The target is a putative restriction endonuclease domain-containing protein from Pseudomonadota.

Target sequence: MSLALRREPRMRFADFLAMIRGRPDEERWELLDGEPVLMAPPSERHQQIVMNLGRQLGPLADRLGCRALPGLGLRNEFVDDFAPIPDLVVRGGPLLADGYARDPILVAEVLSPSTMHNDRGRKAAFYQSLQTLRSFLIVYQDEPRVELWLLGNGPDWTLRALGLDDTIDLPDLAGSVPVASLYAGILT

Starting nanobody, numbered sequentially along the chain: QWQLVESGGGLVQAGGSLRLSCTASGFTVSSYTVGWYRQTAGNEREWVAFIFTDGKPFYADSVKGRFTISRDNAKNTVYLQMNSLKPEDTAVYYCAARGPPRSSLSWGQGTPVTVSS

Modelled complex:
């Protein structure tokens, strides 16, 4: 049954990369499940949370010889129809020649209206496909709420829902981040 | 209500040409990225060509040099000129408009193209 007559077409990463090289530099594009998506400019609230993430995760990453970076694209060499750009990435490999990493140990996404409906499940499945990833965070803008996904010693991911008084425990970064710290300057 | 309507398909011999039209109503076609897509029986739909809001095109490798996407803003229409057609270009052709955030504005029924050898 096909129908599936309304399925969105699938673009491969090589074609996606060729396409975005012809676009103006101010455009930021993701490839999600084969669909090229132009990213909307983030709100001030979104950007403040990303800065707070960087302030908290940067020192933890530095102690391990890693870097916390905003706006870095991700790839899995076995999945050629996804290339998301999460809000923050922690990785420890050598500096990249291009803007696409395959080796994040942590990813953080700050939810925005453009990503709240269709993209969460597809992005989560892609992140879980990355062999190096140990944790990823989903951070809410409009309430002090964080979803922490952790990979334990086995293959299973666990989810913890964390509120304002909780701490984000990150054993693979040998540290923790208070949830309240992500909302500094935007919730009083 | 926003619509895109495809037309111009038909039967053509290999080596021949067709021009497909995608006419928009309810919105201005130049405000969106508009794409042509095609689907063969039993296969997944594939993208063919895009025209961006700034008028620049982008083509799938399989059609580069043979197909040209263009836009006529006065007619609110995007065209796909298909030259040097091959039997493997046989498909139902669809158009869709996309903008930030991503959207599709057309549920059209497509326009069938058959390229005979």
């Amino acid at each position: 049954m096909s129908l599936a007559l309304r399925r969105e077409p699938r673009m491969r990463f090589a074609d996606f990369l060729a396409m975005i090289r012809g676009r103006p530099d101010e455009e930021r594009w993701e490839l999600l499940d084969g669909e090229p998506v132009l990213m909307a400019p983030p709100s001030e609230r979104h950007q403040q949370i990303v800065m707070n993430l960087g302030r908290q995760l940067g020192p933890l990453a530095d102690r391990l010889g890693c870097r916390a970076l905003p706006g870095l694209g991700l790839r899995n060499e076995f999945v050629d129809d996804f290339a998301p750009i999460p809000d923050l990435v922690v990785r420890g490999g050598p500096l990249l020649a291009d803007g696409y990493a395959r080796d994040p140990i942590l990813v953080a996404e700050v939810l925005s209206p453009s990503t709240m409906h269709n993209d969460r499940g597809r992005k989560a499945a892609f992140y879980q496909s990355l062999q190096t990833l140990r944790s990823f965070l989903i951070v809410y803008q409009d309430e002090p709420r964080v979803e922490l996904w952790l990979l334990g010693n086995g293959p299973d991911w666990t989810l913890r829902a964390l509120g304002l008084d909780d701490t984000i425990d990150l054993p693979d970064l040998a540290g923790s981040v208070p949830v309240a710290s992500l909302y500094a300057g935007i919730l009083t | 209500q926003w619509q895109l309507v495809e037309s111009g398909g038909g039967l053509v011999q290999a080596g021949g040409s067709l021009r497909l039209s995608c006419t928009a109503s309810g919105f201005t076609v130049s405000s969106y990225t508009v794409g042509w897509y095609r689907q063969t029986a039993g296969n997944e739909r594939e993208w063919v060509a895009f025209i961006f809001t700034d008028g620049k095109p982008f083509y799938a490798d399989s059609v580069k040099g043979r197909f040209t996407i263009s836009r006529d803003n006065a007619k609110n229409t995007v065209y796909l000129q298909m030259n040097s057609l091959k039997p493997e270009d046989t498909a139902v052709y669809y158009c869709a408009a996309r903008g930030p955030p991503r959207s599709s504005l057309s549920w059209g029924q497509g326009t069938p193209v058959t390229v005979s050898s």

Every structure and binding effect described here is computed, and none has been measured.

The first round makes three mutations in the nanobody: Phe52→Leu in the CDR2 binding loop, and Arg98→Tyr and Arg102→Asn in CDR3. The starting design, our initial baseline, has no reliable placement on the target, so the old residues have no assignable partners. The variant underperforms in silico and is dropped. Its placement is also uncertain, leaving no contacts to explain the result.

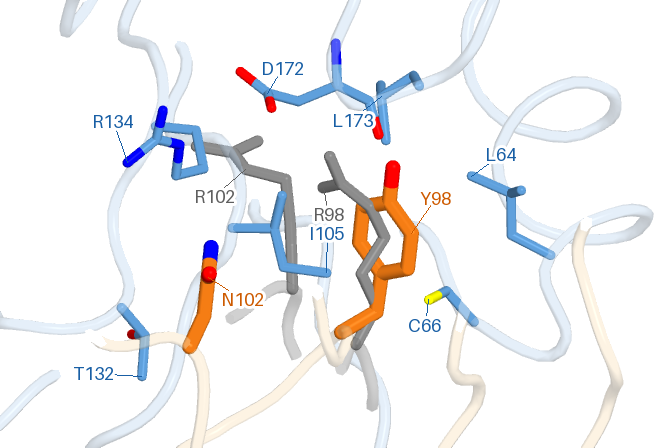
Overlay of Arg98→Tyr and Arg102→Asn, with old side chains gray, new ones orange, and target residues, including Leu64, Arg134 and Asp172, blue. Here and below, any dashes link polar atoms that lie close in one sampled model; the text counts only contacts that most of the models share.

Round two tries Ser103→Gln in CDR3, again with no known contacts for the old residue. The mutation is predicted to strengthen binding, and the variant becomes the baseline. The nanobody now takes a defined position, with Gln103 resting against target Val37 and hydrogen bonding to the backbone of target Leu38. Glutamine's longer side chain probably reaches partners that serine cannot.

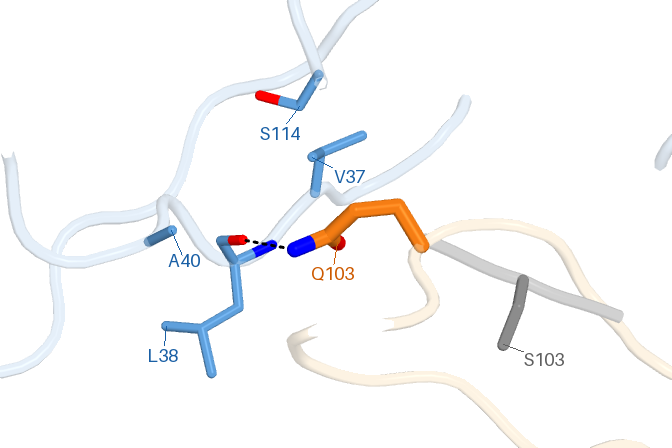
Ser103→Gln beside target Val37, Leu38, Ala40 and Ser114.

Round three combines Lys56→Arg in CDR2 with Arg98→Tyr and Gly99→Asp in CDR3. Lys56 grazes target Gly22 and Arg23, and Gly99 has no consistent partner. Arg98 lies against target Glu35, forms a salt bridge with it, and hydrogen bonds to the backbone of target Pro36. The combination is far inferior by the score and cannot be placed reliably. Losing the salt bridge is a plausible cause, though three simultaneous changes obscure the blame.

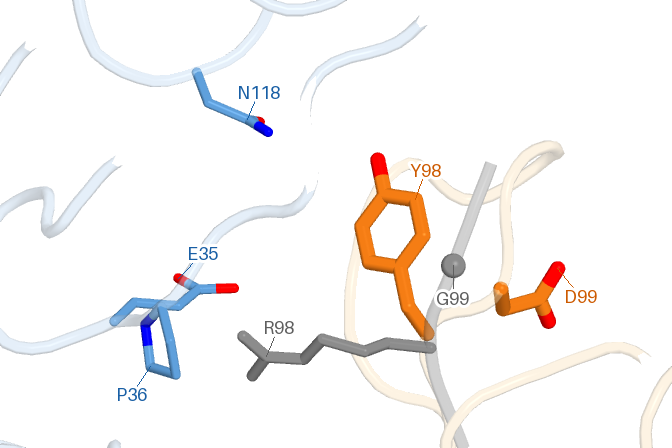
Overlay of Arg98→Tyr and Gly99→Asp with target Glu35, Pro36 and Asn118.

Round four brings Asp54→Glu and Phe58→Arg in CDR2, along with Arg98→Lys. Asp54 forms a salt bridge with target Arg23, Phe58 covers Ala18 and Met19 on a target helix, and Arg98 pairs with target Glu35. These mutations are predicted to weaken binding, and no clear docking position emerges. Two keep their charge but alter their reach, while the third puts a charge against nonpolar side chains. Any could contribute.

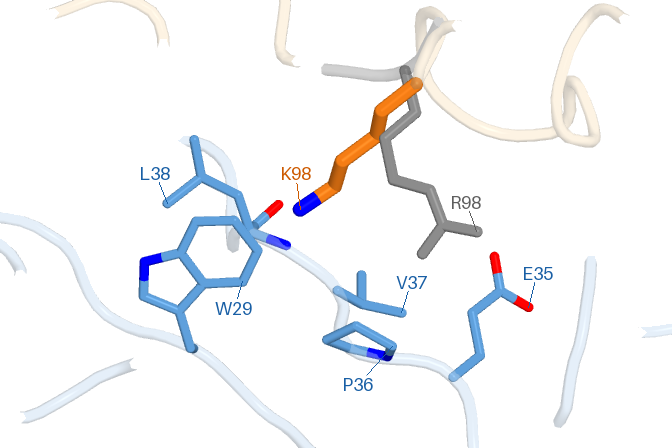
Overlay of Arg98→Lys with target Trp29, Glu35, Pro36 and Val37.

In round five, the mutations are Phe50→Asp, Phe58→Pro and Gln103→Tyr. The two CDR2 phenylalanines together cover target Met11, Ala18 and Met19, while Gln103 meets target Val37 and Leu38. The variant underperforms heavily in silico, with no dependable placement. Removing both rings likely strips the cover from a hydrophobic patch, where aspartate would be costly to bury, and proline may also distort the binder's backbone.

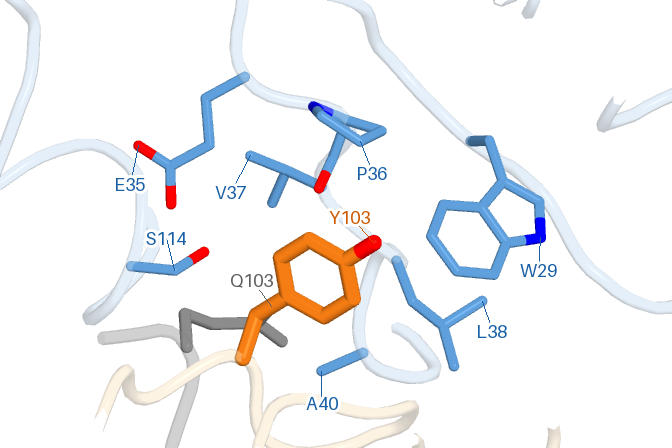
Overlay of Gln103→Tyr with target Val37, Leu38, Ala40 and Ser114.

Round six tests Arg98→Tyr alone, replacing the residue that engages target Glu35 and Pro36. By the score it is far inferior, and the nanobody no longer settles in a clear position. This mutation is therefore enough to cause a loss like that in round three. Tyrosine can donate a hydrogen bond, but it lacks the positive charge that probably suits the target's glutamate.

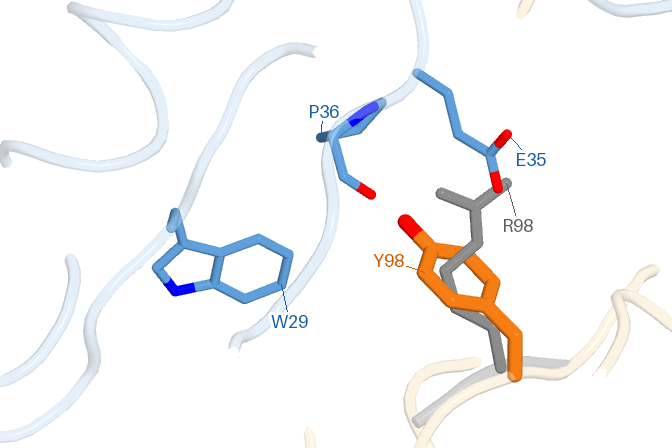
Overlay of Arg98→Tyr with target Trp29, Glu35 and Pro36.

Round seven applies Lys56→Gln, Pro100→Val and Gln103→Ser. Lys56 only brushes the target, Pro100 in CDR3 leans on target Leu38, and Gln103 contacts target Val37 and Leu38. The set is predicted to weaken binding greatly. Placement is uncertain again, as in the starting design, which also has serine at 103. That points toward the reversion without clearing the other two mutations.

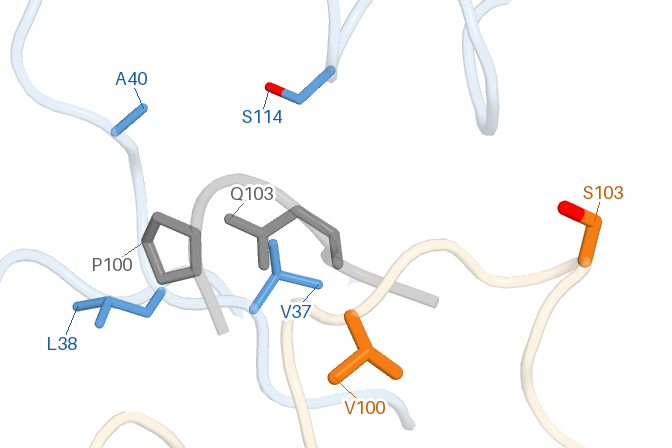
Overlay of Gln103→Ser and Pro100→Val with target Val37 and Leu38.

Round eight introduces Asp54→Ser, Arg98→Asn and Gln103→Tyr. The old residues supply, respectively, salt bridges to target Arg23 and Glu35 and a hydrogen bond to the backbone of target Leu38. This variant is much inferior by the score and yields no trustworthy contacts. Short, neutral replacements cannot preserve either charge pair, which may account for much of the loss.

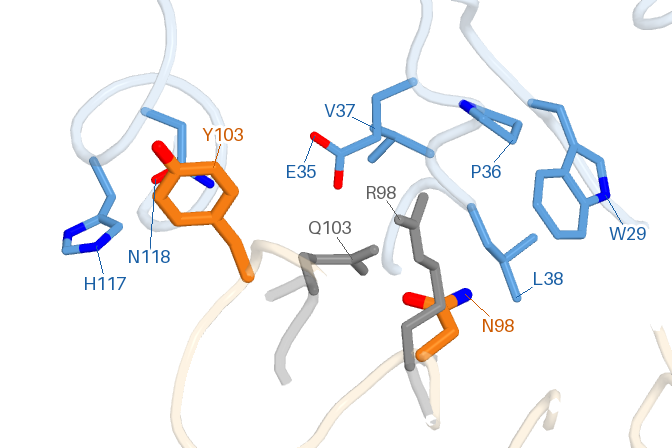
Overlay of Gln103→Tyr and Arg98→Asn with target Glu35, Val37, Leu38 and Asn118.

Round nine makes Pro101→His at a CDR3 position with no steady target contact. The variant roughly ties in silico, so the baseline still carries only Ser103→Gln. His101 sits against target Ala40 and Ser114 and hydrogen bonds to the latter. Meanwhile, binder Phe50 loses target Met19, and binder Arg98 loses its bond to target Pro36. The gains and losses may cancel.

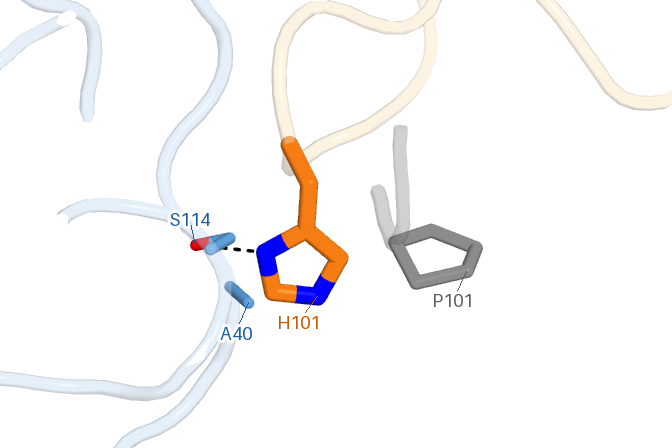
Overlay of Pro101→His with target Ala40 and Ser114.

Round ten groups Gly99→Asp, Pro101→His and Arg102→Lys, all at CDR3 positions lacking a consistent target partner. The variant strongly outperforms the baseline in silico, and all three mutations are carried forward. Asp99 still has no steady contact, His101 skims target Ser114, and Lys102 uses its backbone to hydrogen bond with target Asn118.

Nearby, binder Arg98 gives up its bond to target Pro36 but gains packing against target Val37 and a salt bridge with target Asp119, despite approaching the target's positive Arg122. In this baseline, binder Gln103 lies against target Thr115 and Asp119 and hydrogen bonds with target Asn118 and Asp119. The mutations may reshape CDR3 so that existing side chains fit better, though none can be credited individually.

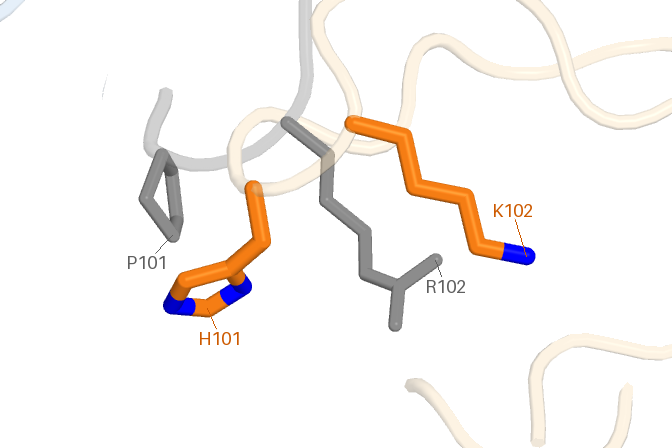
Overlay of Arg102→Lys and Pro101→His, with no target residue near enough to draw.

Round eleven tries Phe52→Trp, where the phenylalanine nestles among target Met19, Arg23 and Trp29. The mutation is predicted to weaken binding sharply. The nanobody docks differently, with Trp52 against target Gln131. The larger double ring probably does not fit the original space, even though it remains aromatic.

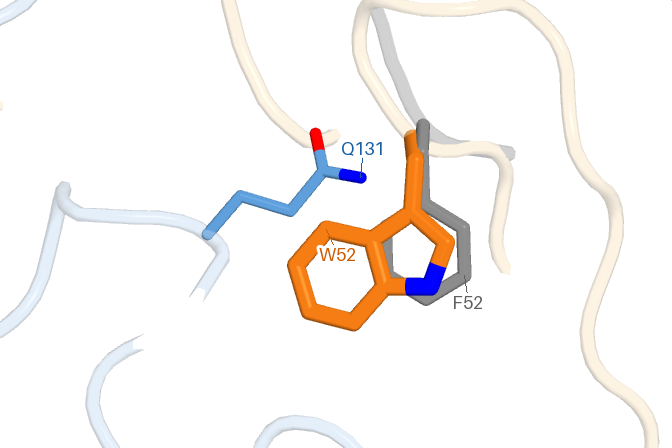
Overlay of Phe52→Trp with target Gln131.

Round twelve joins Phe58→Ile, Arg98→Gly and Leu105→His. Phe58 covers target Met11, Ala18 and Met19, Arg98 bridges target Glu35 and Asp119, and Leu105 in CDR3 rests on target Glu8 and Glu35. The variant underperforms in silico. It adopts another pose, with Ile58 on target Thr132 and His105 hydrogen bonding to the backbone of target Asp62 and Arg63. These contacts apparently do not repay the loss of the original ones.

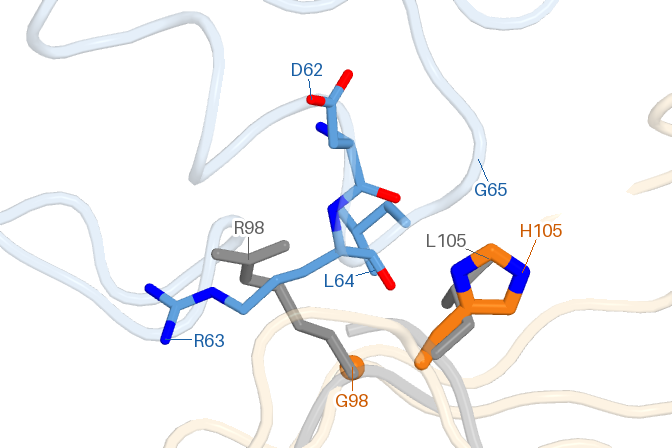
Overlay of Leu105→His and Arg98→Gly with target Asp62, Arg63 and Leu64.

Round thirteen isolates Lys56→Gln, at a residue that lightly touches target Arg23. Predicted binding is essentially unchanged, and the baseline keeps lysine. Gln56 hydrogen bonds to that arginine, and binder Glu44 picks up a contact with target Arg7. A hydrogen bond at the rim may add little because water can satisfy the same groups.

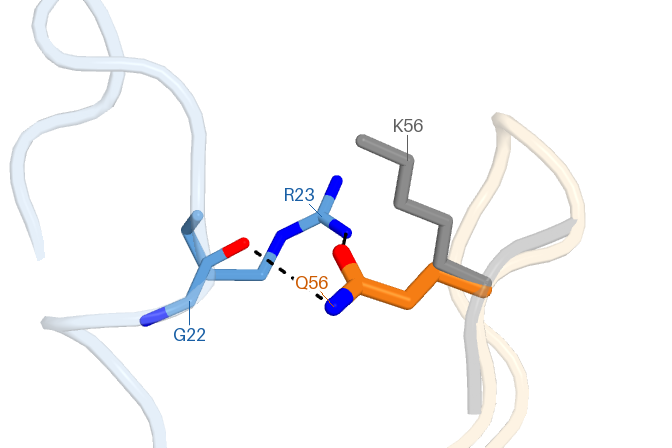
Lys56→Gln beside target Gly22 and Arg23.

Round fourteen makes Ser104→Pro in CDR3, where serine just grazes target Asn118. The result is far inferior by the score. Pro104 has only a glancing contact with target Glu8, while binder Arg98 loses its contacts with target Val37, Asp119 and Arg122. Proline restricts the backbone and removes its hydrogen bond donor, so it likely bends the loop out of a useful shape. A residue can matter while hardly touching the target.

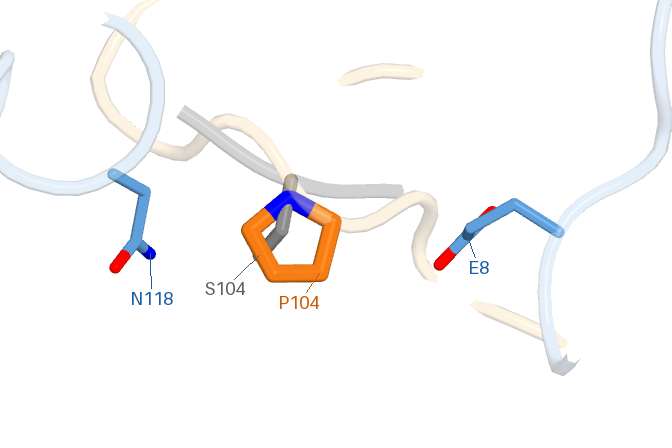
Ser104→Pro beside target Glu8 and Asn118.

Round fifteen tests Asp54→Val, replacing the salt bridge partner of target Arg23. In silico the variant underperforms by a wide margin, and its position becomes uncertain. Valine is branched and nonpolar and offers nothing to the arginine's charge, which suggests that this pairing helps anchor CDR2.

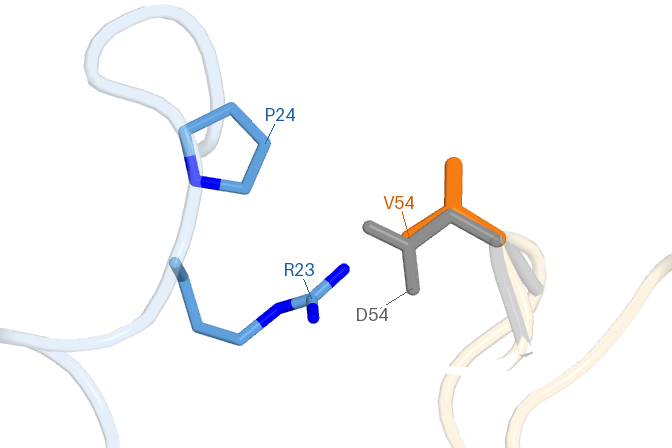
Overlay of Asp54→Val with target Arg23 and Pro24.

Round sixteen takes Phe52→Leu alone, changing the ring that meets target Met19, Arg23 and Trp29. This is predicted to weaken binding substantially, and no convincing pose remains. Leucine is hydrophobic but lacks a flat face to lay against those side chains. Together with the tryptophan result, this suggests that the site selects for phenylalanine's size and shape.

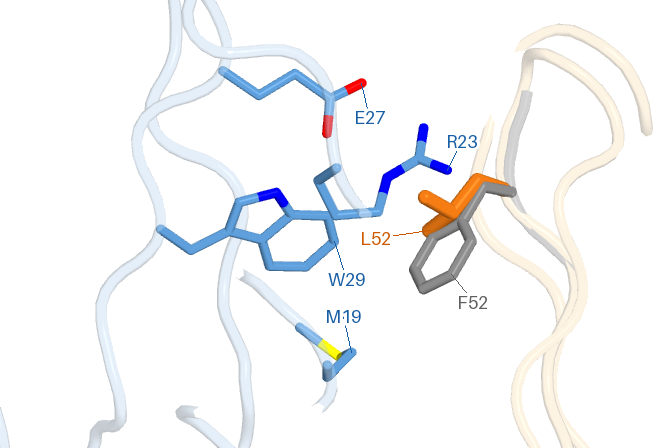
Overlay of Phe52→Leu with target Met19, Arg23, Glu27 and Trp29.

Round seventeen combines Phe58→Val, Arg98→Asn and Gln103→Arg. Phe58 covers the target's methionine patch, Arg98 pairs with target Glu35 and Asp119, and Gln103 bonds to the backbone of target Asn118 and Asp119. The variant is greatly inferior by the score and has no reliable placement. Reduced hydrophobic cover and lost salt bridges are likely contributors, and an arginine at 103 does not rescue the combination.

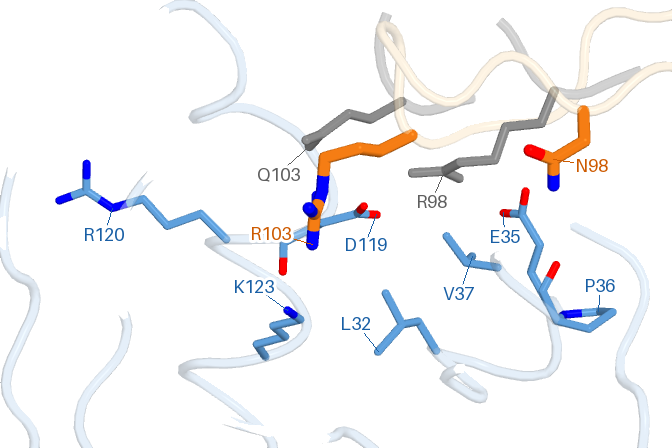
Overlay of Gln103→Arg and Arg98→Asn with target Glu35, Asp119 and Arg120.

Round eighteen tries Arg98→His, at the residue that spans target Glu35 and Asp119 and rests on target Val37. It underperforms severely in silico. His98 still touches Val37 and hydrogen bonds to Glu35, but both salt bridges vanish, and binder Gln103 loses its hold on target Asp119. Histidine is shorter and mostly neutral, so it probably cannot link the two acids.

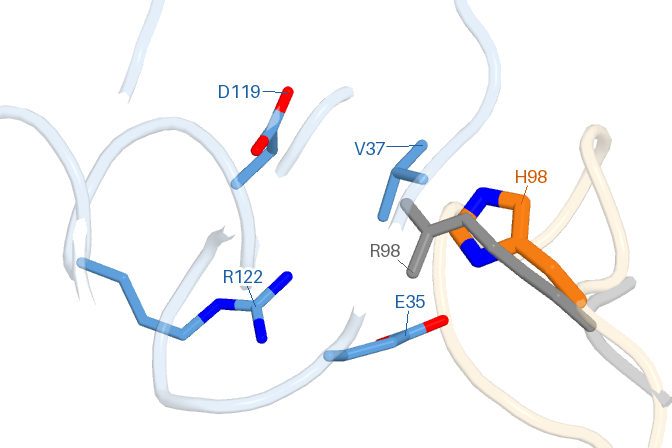
Arg98→His beside target Glu35, Val37, Asp119 and Arg122.

The best design overall is the baseline from round ten, carrying Gly99→Asp, Pro101→His, Arg102→Lys and Ser103→Gln. It is far superior to the start by the score, and its interface is predicted with moderate confidence.

Final sequence: QWQLVESGGGLVQAGGSLRLSCTASGFTVSSYTVGWYRQTAGNEREWVAFIFTDGKPFYADSVKGRFTISRDNAKNTVYLQMNSLKPEDTAVYYCAARDPHKQSLSWGQGTPVTVSS

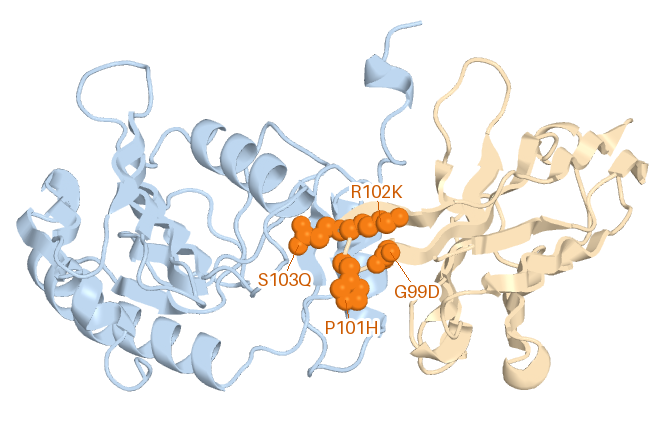
The final complex, with the target pale blue, the binder pale orange, and side chains that differ from the start as orange spheres.

Against this target, the predictions favor aromatic packing flanked by salt bridges. Binder Phe50, Phe52 and Phe58 cover the surface around target Met11, Met19 and Trp29, with the clearest evidence for phenylalanine at 52. Position 54 favors aspartate facing target Arg23, and position 98 favors arginine, long and positive, between target Glu35 and Asp119. Glutamine at 103 supplies hydrogen bonds to the target backbone at Asn118 and Asp119, and binder Asp99, His101 and Lys102 are favored as a set. Framework residues Tyr37, Arg45, Trp47 and Trp107 add contacts around target Glu8, Pro9 and Met11, though their importance is untested.

The predictions argue against removing the charge at binder position 54 or 98, enlarging or removing the ring at 52, and putting proline at 104. Position 56 tolerates glutamine, but extra contacts at the rim appear to count for less than keeping the central side chains in place.